The target is a hemerythrin-like domain-containing protein from Myxococcaceae.

Target sequence: MRVASAPPFRKAPLSPAPAASPSSATAALRTAHGTLRHSLIALERCEDAGLVSALRALKPALEQNLAAKDQLYQDSAKAFERAGQPGPAQILRIFEQNMGLVSSSVRGFLASIDSAKDPRSLRDRLPTVVRVLRERMDSEERAVFPLFDRSATL

Starting binder sequence: MSKNYTLKEAVERFLENPTKERMQEIYDARFNSPVSKEEKREASRAVKRKTGVPLPDGDDAVEFTRRYL

In silico complex, binder last:
Amino acid sequence: MRVASAPPFRKAPLSPAPAASPSSATAALRTAHGTLRHSLIALERCEDAGLVSALRALKPALEQNLAAKDQLYQDSAKAFERAGQPGPAQILRIFEQNMGLVSSSVRGFLASIDSAKDPRSLRDRLPTVVRVLRERMDSEERAVFPLFDRSATL
Amino acid sequence: MSKNYTLKEAVERFLENPTKERMQEIYDARFNSPVSKEEKREASRAVKRKTGVPLPDGDDAVEFTRRYL
């Protein structure tokens, strides 16, 4: 194994360089995540009487975001496989499977909106749904989007 | 459809038999009640020790995926 040395008049970074420019796909997802984060704050502040309407208004954008991420997991794993890099491909497939379980739980909540007889039942579940969505967005941006960006260079 | 397992119980069941259904029990436990950051870290470490891959929303996922950038 051979290690190349840095040129004499250029300092090596003290830490890893920041991630390369986001792909167009992760840039769009970051924008959608910003919009979703604002909507989640509005839901938390929303009066009970307006909660069902606010959730109905959010539902299409949230479902679109979940579907777009599912597709990007699949496309990125395929790109790694096509490039002969099965390790990252397998990691993305495992992450997709596990994140799909989060999606199923959130979709179950969204499906209950129209059958809810009392907005308080939705209000009681809302802190958990908001927390789970925030945690997913945060972790995906930190741990997964760099792999999506890498796959776009392949 | 999910049982009311605590996160610790769901993780123990998954470690005994690592099926998709038992992974769902882990996410249901996290979805159905609040869990601390430390409980999530412990769950992710246990899953990683068993399967070789951490939970994607665990703190250890960032360092794990960095190897492939």

All structures and binding effects described here are computed predictions, and none come from experiment.

## Variant 1: F64W

Let's talk about F64W. Phe64, in the binder's fourth helix, rests against the target's Ile91. The mutation is predicted to hurt binding badly. The variant cannot be placed reliably on the target, so there are no new contacts to read, though the larger indole may simply not fit here.

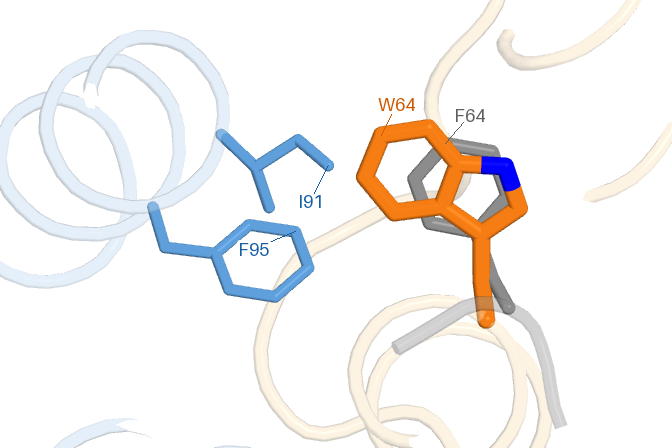
F64W overlaid on the parent's pose near target Ile91 and Phe95, with the old side chain gray, the new one orange and target residues blue. Here and below, any dashes link polar atoms that lie close in one sampled model; the discussion ignores those that don't recur across predictions.

## Variant 2: K20N/Y68L

Binder Lys20, in helix 2, only grazes target Leu101, while Tyr68, in helix 4, lies against the target's Pro88 and Ile91. K20N/Y68L renders the binder far less potent in the prediction. Again no dependable binding mode emerges, and we cannot tell whether one mutation or the combination is responsible.

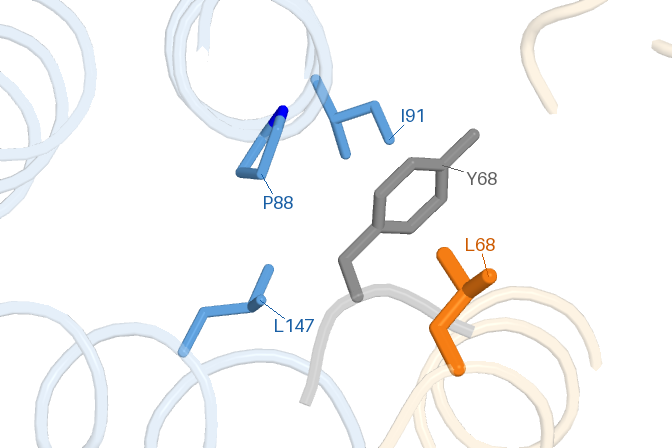
Y68L overlaid on the parent's pose, with target Pro88, Ile91 and Leu147.

## Variant 3: Y27Q/P56I/A61W

The binder's Tyr27, in helix 2, covers target Asn98, Leu101 and Val102. Its loop residue Pro56 meets target Phe95, Asn98 and Met99, and Ala61, in helix 4, skims target Phe95 and Ala143. Our model suggests that Y27Q/P56I/A61W has little effect on recognition, so the parent sequence stays.

The binder does shift. Its Trp61 takes over the patch Pro56 occupied, Ile56 touches only target Asn98, and Gln27 lets go of that residue. Binder Arg30 also loses a salt bridge to target Glu135. Gains and losses probably cancel.

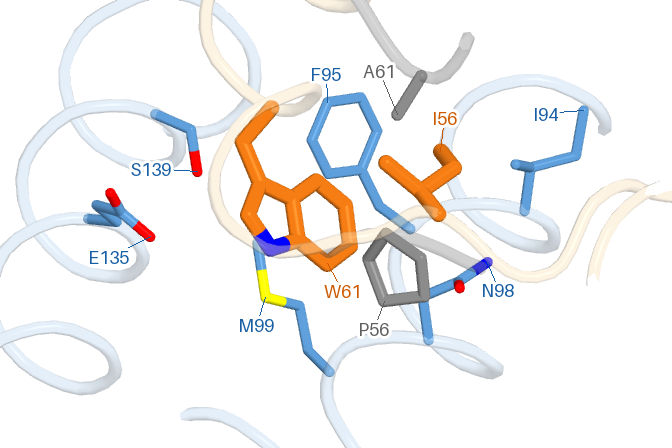
P56I and A61W, with the old binder laid onto the new pose, near target Phe95, Asn98, Met99 and Ser139.

## Variant 4: P56L

Here binder Pro56 alone changes, in the loop lying over target Phe95, Asn98 and Met99. With P56L, the modelled complex seems more tightly bound, and this becomes the parent sequence.

Leu56 contacts target Ile94, Phe95 and Asn98, and its backbone hydrogen-bonds to target Ser139. Leucine plausibly suits this largely nonpolar patch because it reaches farther than proline and frees the backbone. Elsewhere, binder Gln24 gains hydrogen bonds to the target's Ser105 and Leu101 backbone.

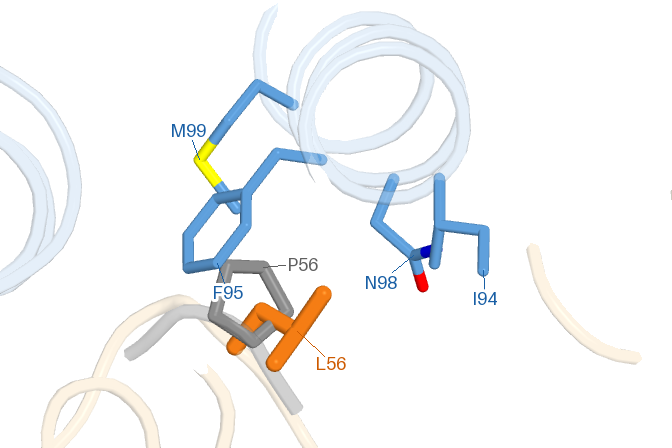
P56L beside target Ile94, Phe95, Asn98 and Met99.

## Variant 5: R30M/K40Q/V53I

Binder Arg30, in helix 2, now only brushes target Thr128, Arg131, Val132 and Glu135. Lys40, in helix 3, forms a salt bridge with that glutamate, and loop residue Val53 touches target Ile94. The predicted effect of R30M/K40Q/V53I on affinity is beneficial, and all three mutations carry forward.

Gln40 hydrogen-bonds to both Arg131 and Glu135 of the target, as an amide that donates and accepts can. Met30 lies lightly against target Thr128 and Val132, and Ile53 keeps the Ile94 contact. Removing positive charge near Arg131 may help, but no mutation is tested alone.

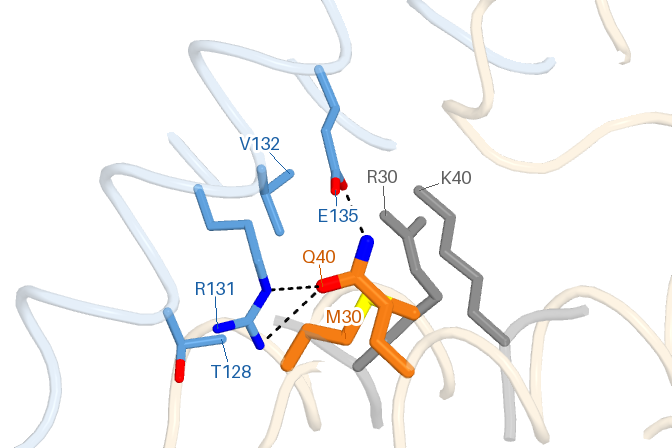
R30M and K40Q near target Thr128, Arg131, Val132 and Glu135.

## Variant 6: P34D/K37P

The binder's loop residue Pro34 sits against target Asp124, and Lys37, in helix 3, against target Arg131. For P34D/K37P, the computed verdict is that binding worsens, so the parent sequence is kept.

Pro37 still reaches the arginine, but Asp34 hardly meets the target, and the backbone hydrogen bond from binder Ser36 to Arg131 disappears. A carboxylate near Asp124 may be repelled, and moving the proline could reshape the loop.

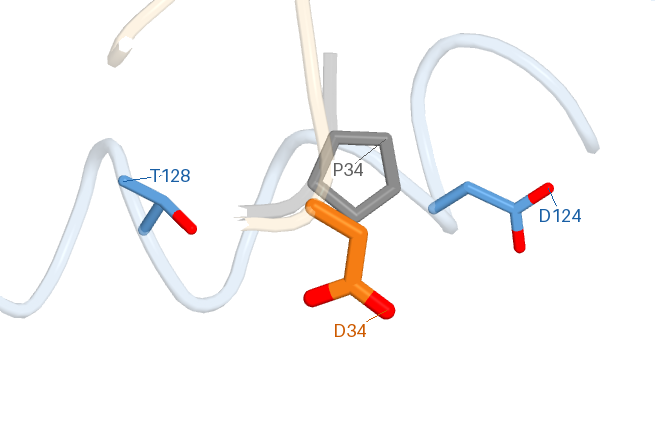
P34D next to target Asp124 and Thr128.

## Variant 7: D57E/T65V

Next, consider D57E/T65V. Binder Asp57, in the loop before helix 4, just reaches target Ser139, and Thr65, within that helix, makes glancing contact with target Ile91, Phe95, Ala143 and Leu147. The pair is predicted to help binding and joins the parent sequence.

Glu57 runs along target Val132, Glu135 and Arg136 and forms a salt bridge with the arginine, presumably thanks to its extra methylene. Val65, with a methyl in place of the hydroxyl, settles against the target's nonpolar Ile91, Phe95 and Ala143. Binder Leu69 also picks up target Pro88 and Ile91. Either mutation could account for the gain.

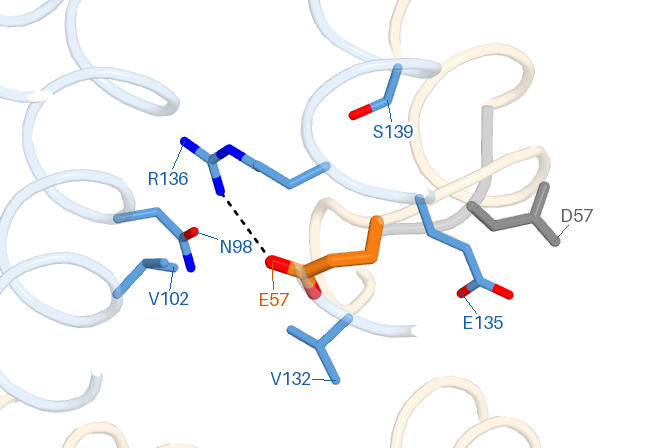
D57E with target Val132, Glu135, Arg136 and Ser139.

## Variant 8: Q24L/Q40I

Binder Gln24, in helix 2, hydrogen-bonds to the target's Ser105 and Leu101 backbone, while Gln40 does so with target Arg131 and Glu135. Q24L/Q40I is expected to make the binder much less potent, and is dropped.

Leu24 still touches Leu101, but Ile40 only skims target Thr128 and Arg131. Neither side chain can hydrogen-bond, which likely leaves polar target groups without partners.

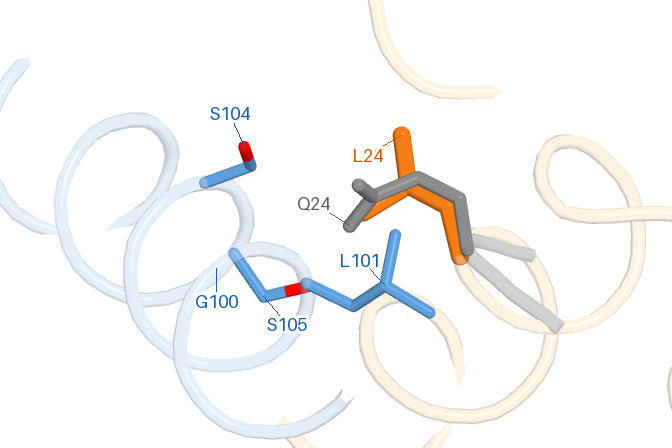
Q24L near target Leu101, Ser104 and Ser105.

## Variant 9: R41K/V65M

Binder Arg41, in helix 3, has no consistent target contact, whereas Val65 sits against target Ile91, Phe95 and Ala143. Our model suggests that R41K/V65M hinders recognition, so neither mutation is kept.

Lys41 stays clear of the target and Met65 keeps valine's partners, but binder Leu69 loses target Pro88 and Ile91. Perhaps the longer methionine nudges the binder's tail away, although R41K cannot be excluded.

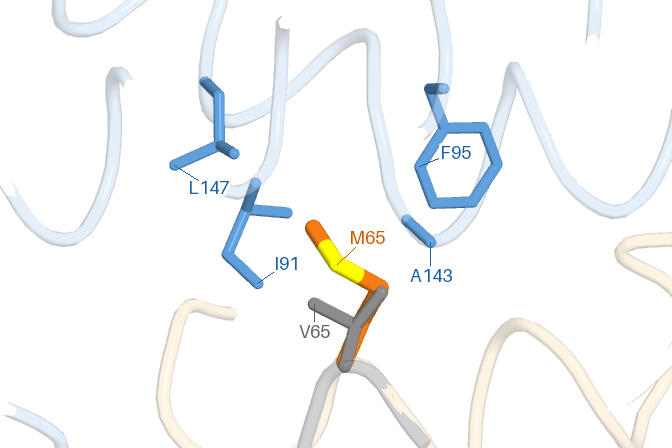
V65M among target Ile91, Phe95, Ala143 and Leu147.

## Variant 10: P34D/K37R/L69E

Binder Pro34 and Lys37 contact target Asp124 and Arg131, respectively. The binder's terminal Leu69 nestles among target Gly87, Pro88, Ile91 and Leu147, with a main-chain hydrogen bond to target Ala12. With P34D/K37R/L69E, the predicted complex seems far more loosely bound, and the parent sequence stands.

Asp34 leaves Asp124, Arg37 finds no stable partner, and Glu69 trades all of leucine's contacts for a salt bridge to target Arg150. That looks like a poor exchange, though any of the three mutations may contribute.

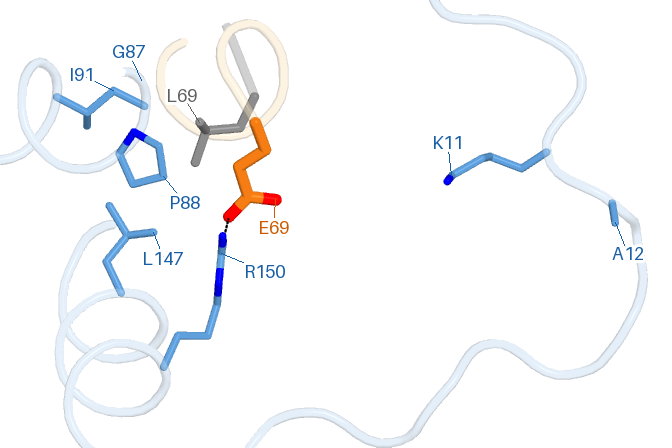
L69E with target Ala12, Pro88, Ile91, Leu147 and Arg150.

## Variant 11: Y68W

Binder Tyr68 now lies across target Gly87, Gln90 and Ile91. No real effect on affinity is expected from Y68W, and tyrosine stays. Trp68 keeps Gln90 and Ile91 but not Gly87, suggesting a site that has room for a larger ring without rewarding it.

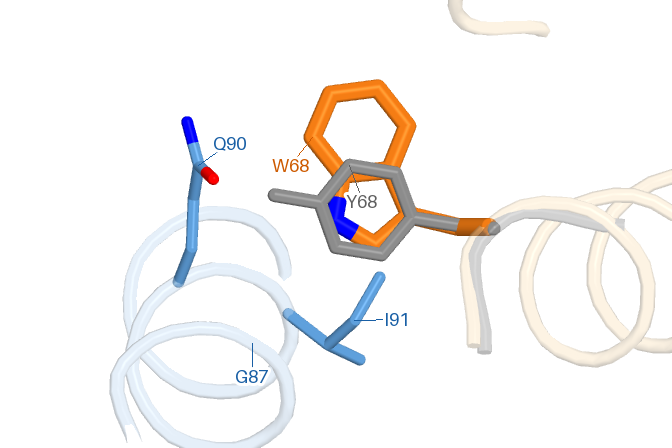
Y68W beside target Gly87, Gln90 and Ile91.

## Variant 12: F31Q/V35T/E57W

Binder Phe31, in helix 2, sits among target Ser105, Val106, Val129 and Val132. Loop residue Val35 touches target Thr128 and makes backbone hydrogen bonds to it and Arg131, and Glu57 pairs with target Arg136. The modelled verdict on F31Q/V35T/E57W is sharply worsened binding, and the variant is set aside.

The binder moves. Its Gln31 finds new hydrogen bonds but gives up target Val106 and Val129, Thr35 disengages, and Trp57 cannot make the salt bridge. The new polar contacts apparently do not repay these combined losses.

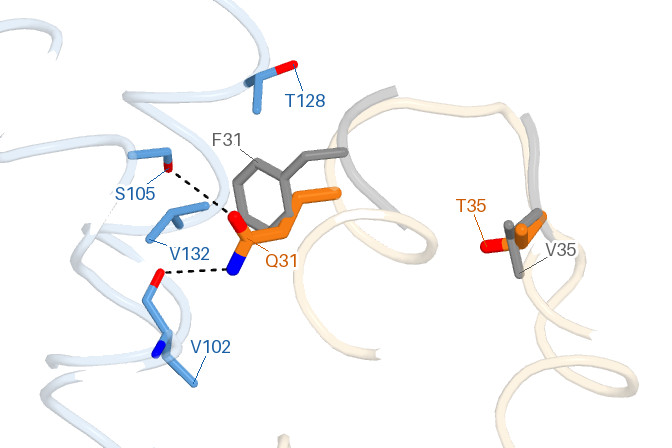
F31Q and V35T, with the old binder laid onto the new pose, near target Val102, Ser105, Thr128 and Val132.

## Variant 13: D59G

Now take D59G. Binder Asp59, in helix 4, forms a salt bridge with target Arg142 but also lies close to target Asp138. The mutation leaves predicted binding about the same and is not adopted. Gly59 scarcely touches the arginine, so an attraction and a repulsion vanish together, and they may have been roughly balanced.

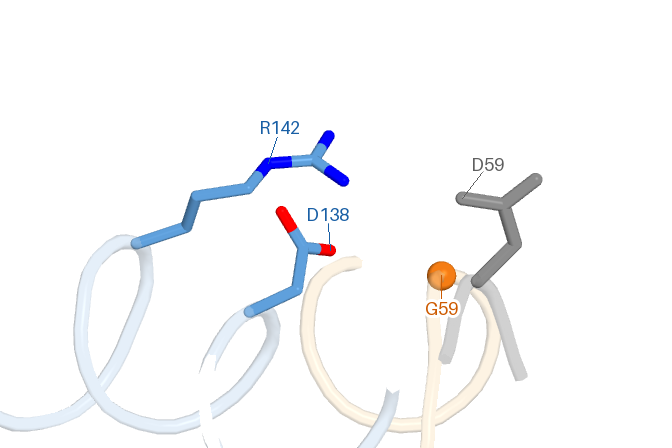
D59G near target Asp138 and Arg142.

## Variant 14: F31D/D59Q

Binder Phe31 occupies the patch around target Val106, Val129 and Val132, and Asp59 lies by target Asp138 and Arg142. F31D/D59Q renders the modelled binder far less potent, with no trustworthy placement on the target, so the parent sequence remains. Since position 59 tolerates glycine, the likelier cause is a charge introduced among the valines.

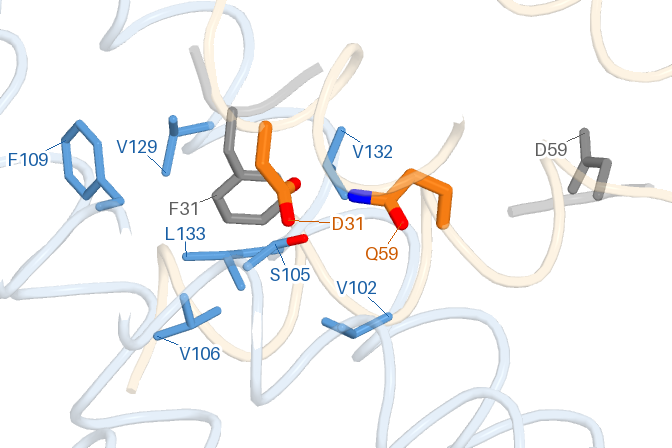
F31D and D59Q overlaid on the parent's pose, with target Ser105, Val106, Val129 and Val132.

## Variant 15: Y68L

This time Y68L comes alone, replacing the binder ring that covers target Gly87, Gln90 and Ile91. Our model suggests that it does not appreciably affect recognition, and the parent sequence is unchanged.

Leu68 retains only Ile91, so an aromatic ring seems dispensable. This casts suspicion on K20N in variant 2, although that variant had a different parent.

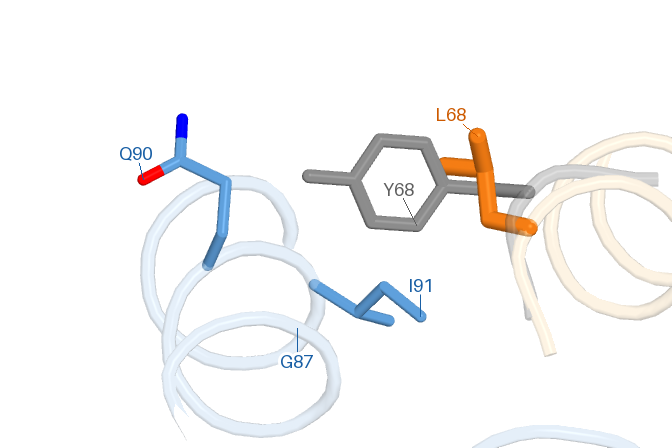
Y68L beside target Gly87, Gln90 and Ile91.

## Variant 16: F31M/V35L

Binder Phe31 contacts target Ser105, Val106, Val129 and Val132, and Val35 holds the loop against target Thr128 and Arg131. With F31M/V35L, the computed complex seems more loosely bound, and the pair is not retained.

Leu35 preserves valine's contacts, but Met31 misses target Val106, and binder Pro34 comes off target Asp124. A flexible methionine may fill the site less completely than a flat ring, though V35L could share responsibility.

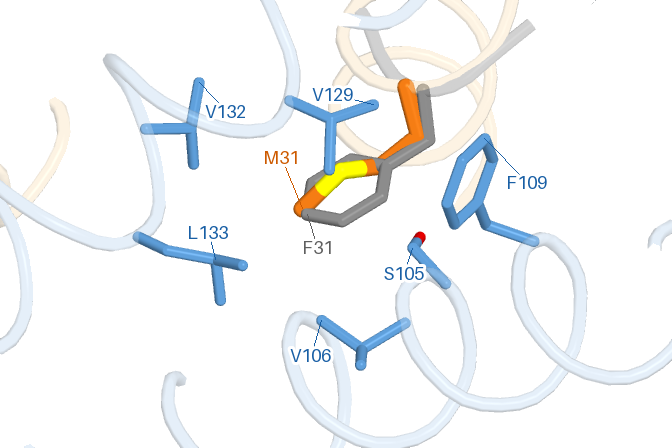
F31M among target Ser105, Val106, Val129 and Val132.

## Variant 17: S33T/D59E

The binder's loop residue Ser33 brushes target Arg125 and Thr128, while Asp59 sits near target Asp138 and Arg142. The expected effect of S33T/D59E on affinity is negligible, so the parent sequence stays. Thr33 remains peripheral and Glu59 keeps the same attraction and repulsion, as one might anticipate from such conservative mutations.

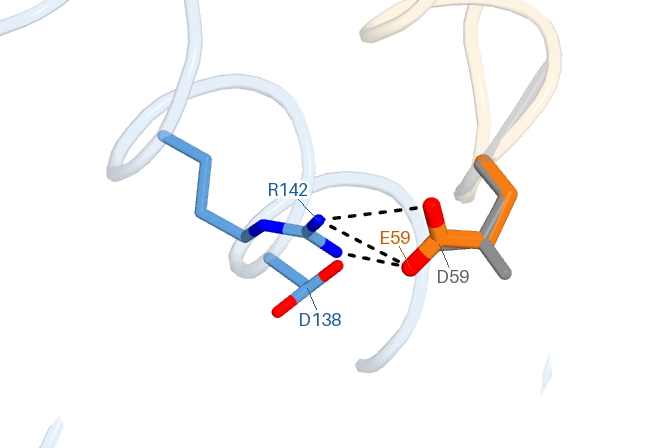
D59E near target Asp138 and Arg142.

## Variant 18: F31Y/G58H/Y68I

Besides sitting among the target's valines, binder Phe31 makes a backbone hydrogen bond to target Arg125. Loop residue Gly58 bonds main chain to main chain with target Glu135, and Tyr68 covers target Gly87, Gln90 and Ile91. The predicted verdict on F31Y/G58H/Y68I is much worse binding.

Tyr31 gains target Leu133 but loses Val129 and the Arg125 bond. His58 adds hydrogen bonds to target Glu135, Ser139 and Arg142, yet binder Leu56 slips off target Ile94. Ile68 keeps only Ile91, as the tolerated leucine did. A hydroxyl in a nonpolar site, or a loop strained by losing glycine, could explain the decline.

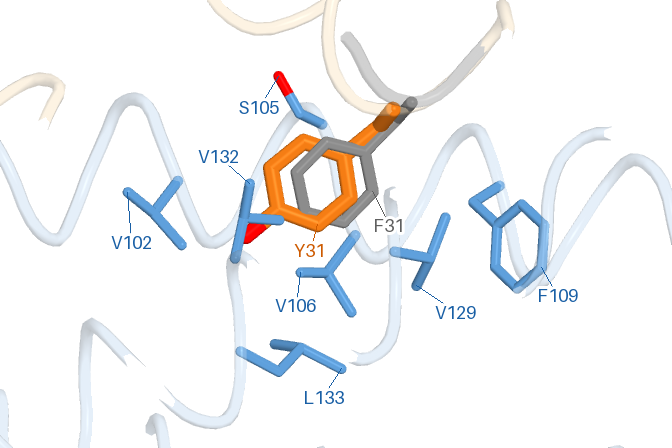
F31Y among target Ser105, Val106, Val129, Val132 and Leu133.

## What the target asks of a binder

The best design overall is variant 7, which carries R30M/K40Q/V53I/P56L/D57E/T65V and is predicted to bind far better than the starting sequence, with a confidently modelled interface.

Final binder sequence: MSKNYTLKEAVERFLENPTKERMQEIYDAMFNSPVSKEEQREASRAVKRKTGIPLLEGDDAVEFVRRYL

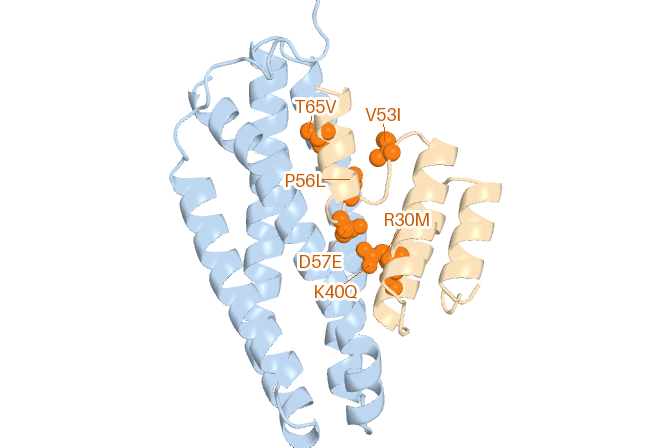
The whole final complex, with the target pale blue, the binder pale orange and side chains that differ from the start as orange spheres.

The predictions favor well-fitted nonpolar side chains on two target patches. One, around Val106, Val129 and Val132, takes the binder's Phe31; every variant replacing it does worse, though always alongside other mutations. The other runs from Pro88 through Ile91, Ile94 and Phe95 to Ala143 and Leu147, and takes the binder's Ile53, Leu56, Phe64, Val65 and Leu69. Leucine at 56 is the only gain traced to a single mutation.

Around these patches, the models favor polar partners: binder Gln24 for target Ser105 and the Leu101 backbone, Gln40 for target Arg131 and Glu135, and Glu57 for target Arg136. They also favor leaving the binder's Pro34 loop and Gly58 intact, while positions 59 and 68 are comparatively forgiving.

The clearest thing to avoid is tryptophan at binder position 64. On evidence from combined mutations, the predictions also disfavor acids at 31, 34 or 69, methionine at 65, and aliphatic side chains in place of the glutamines at 24 and 40.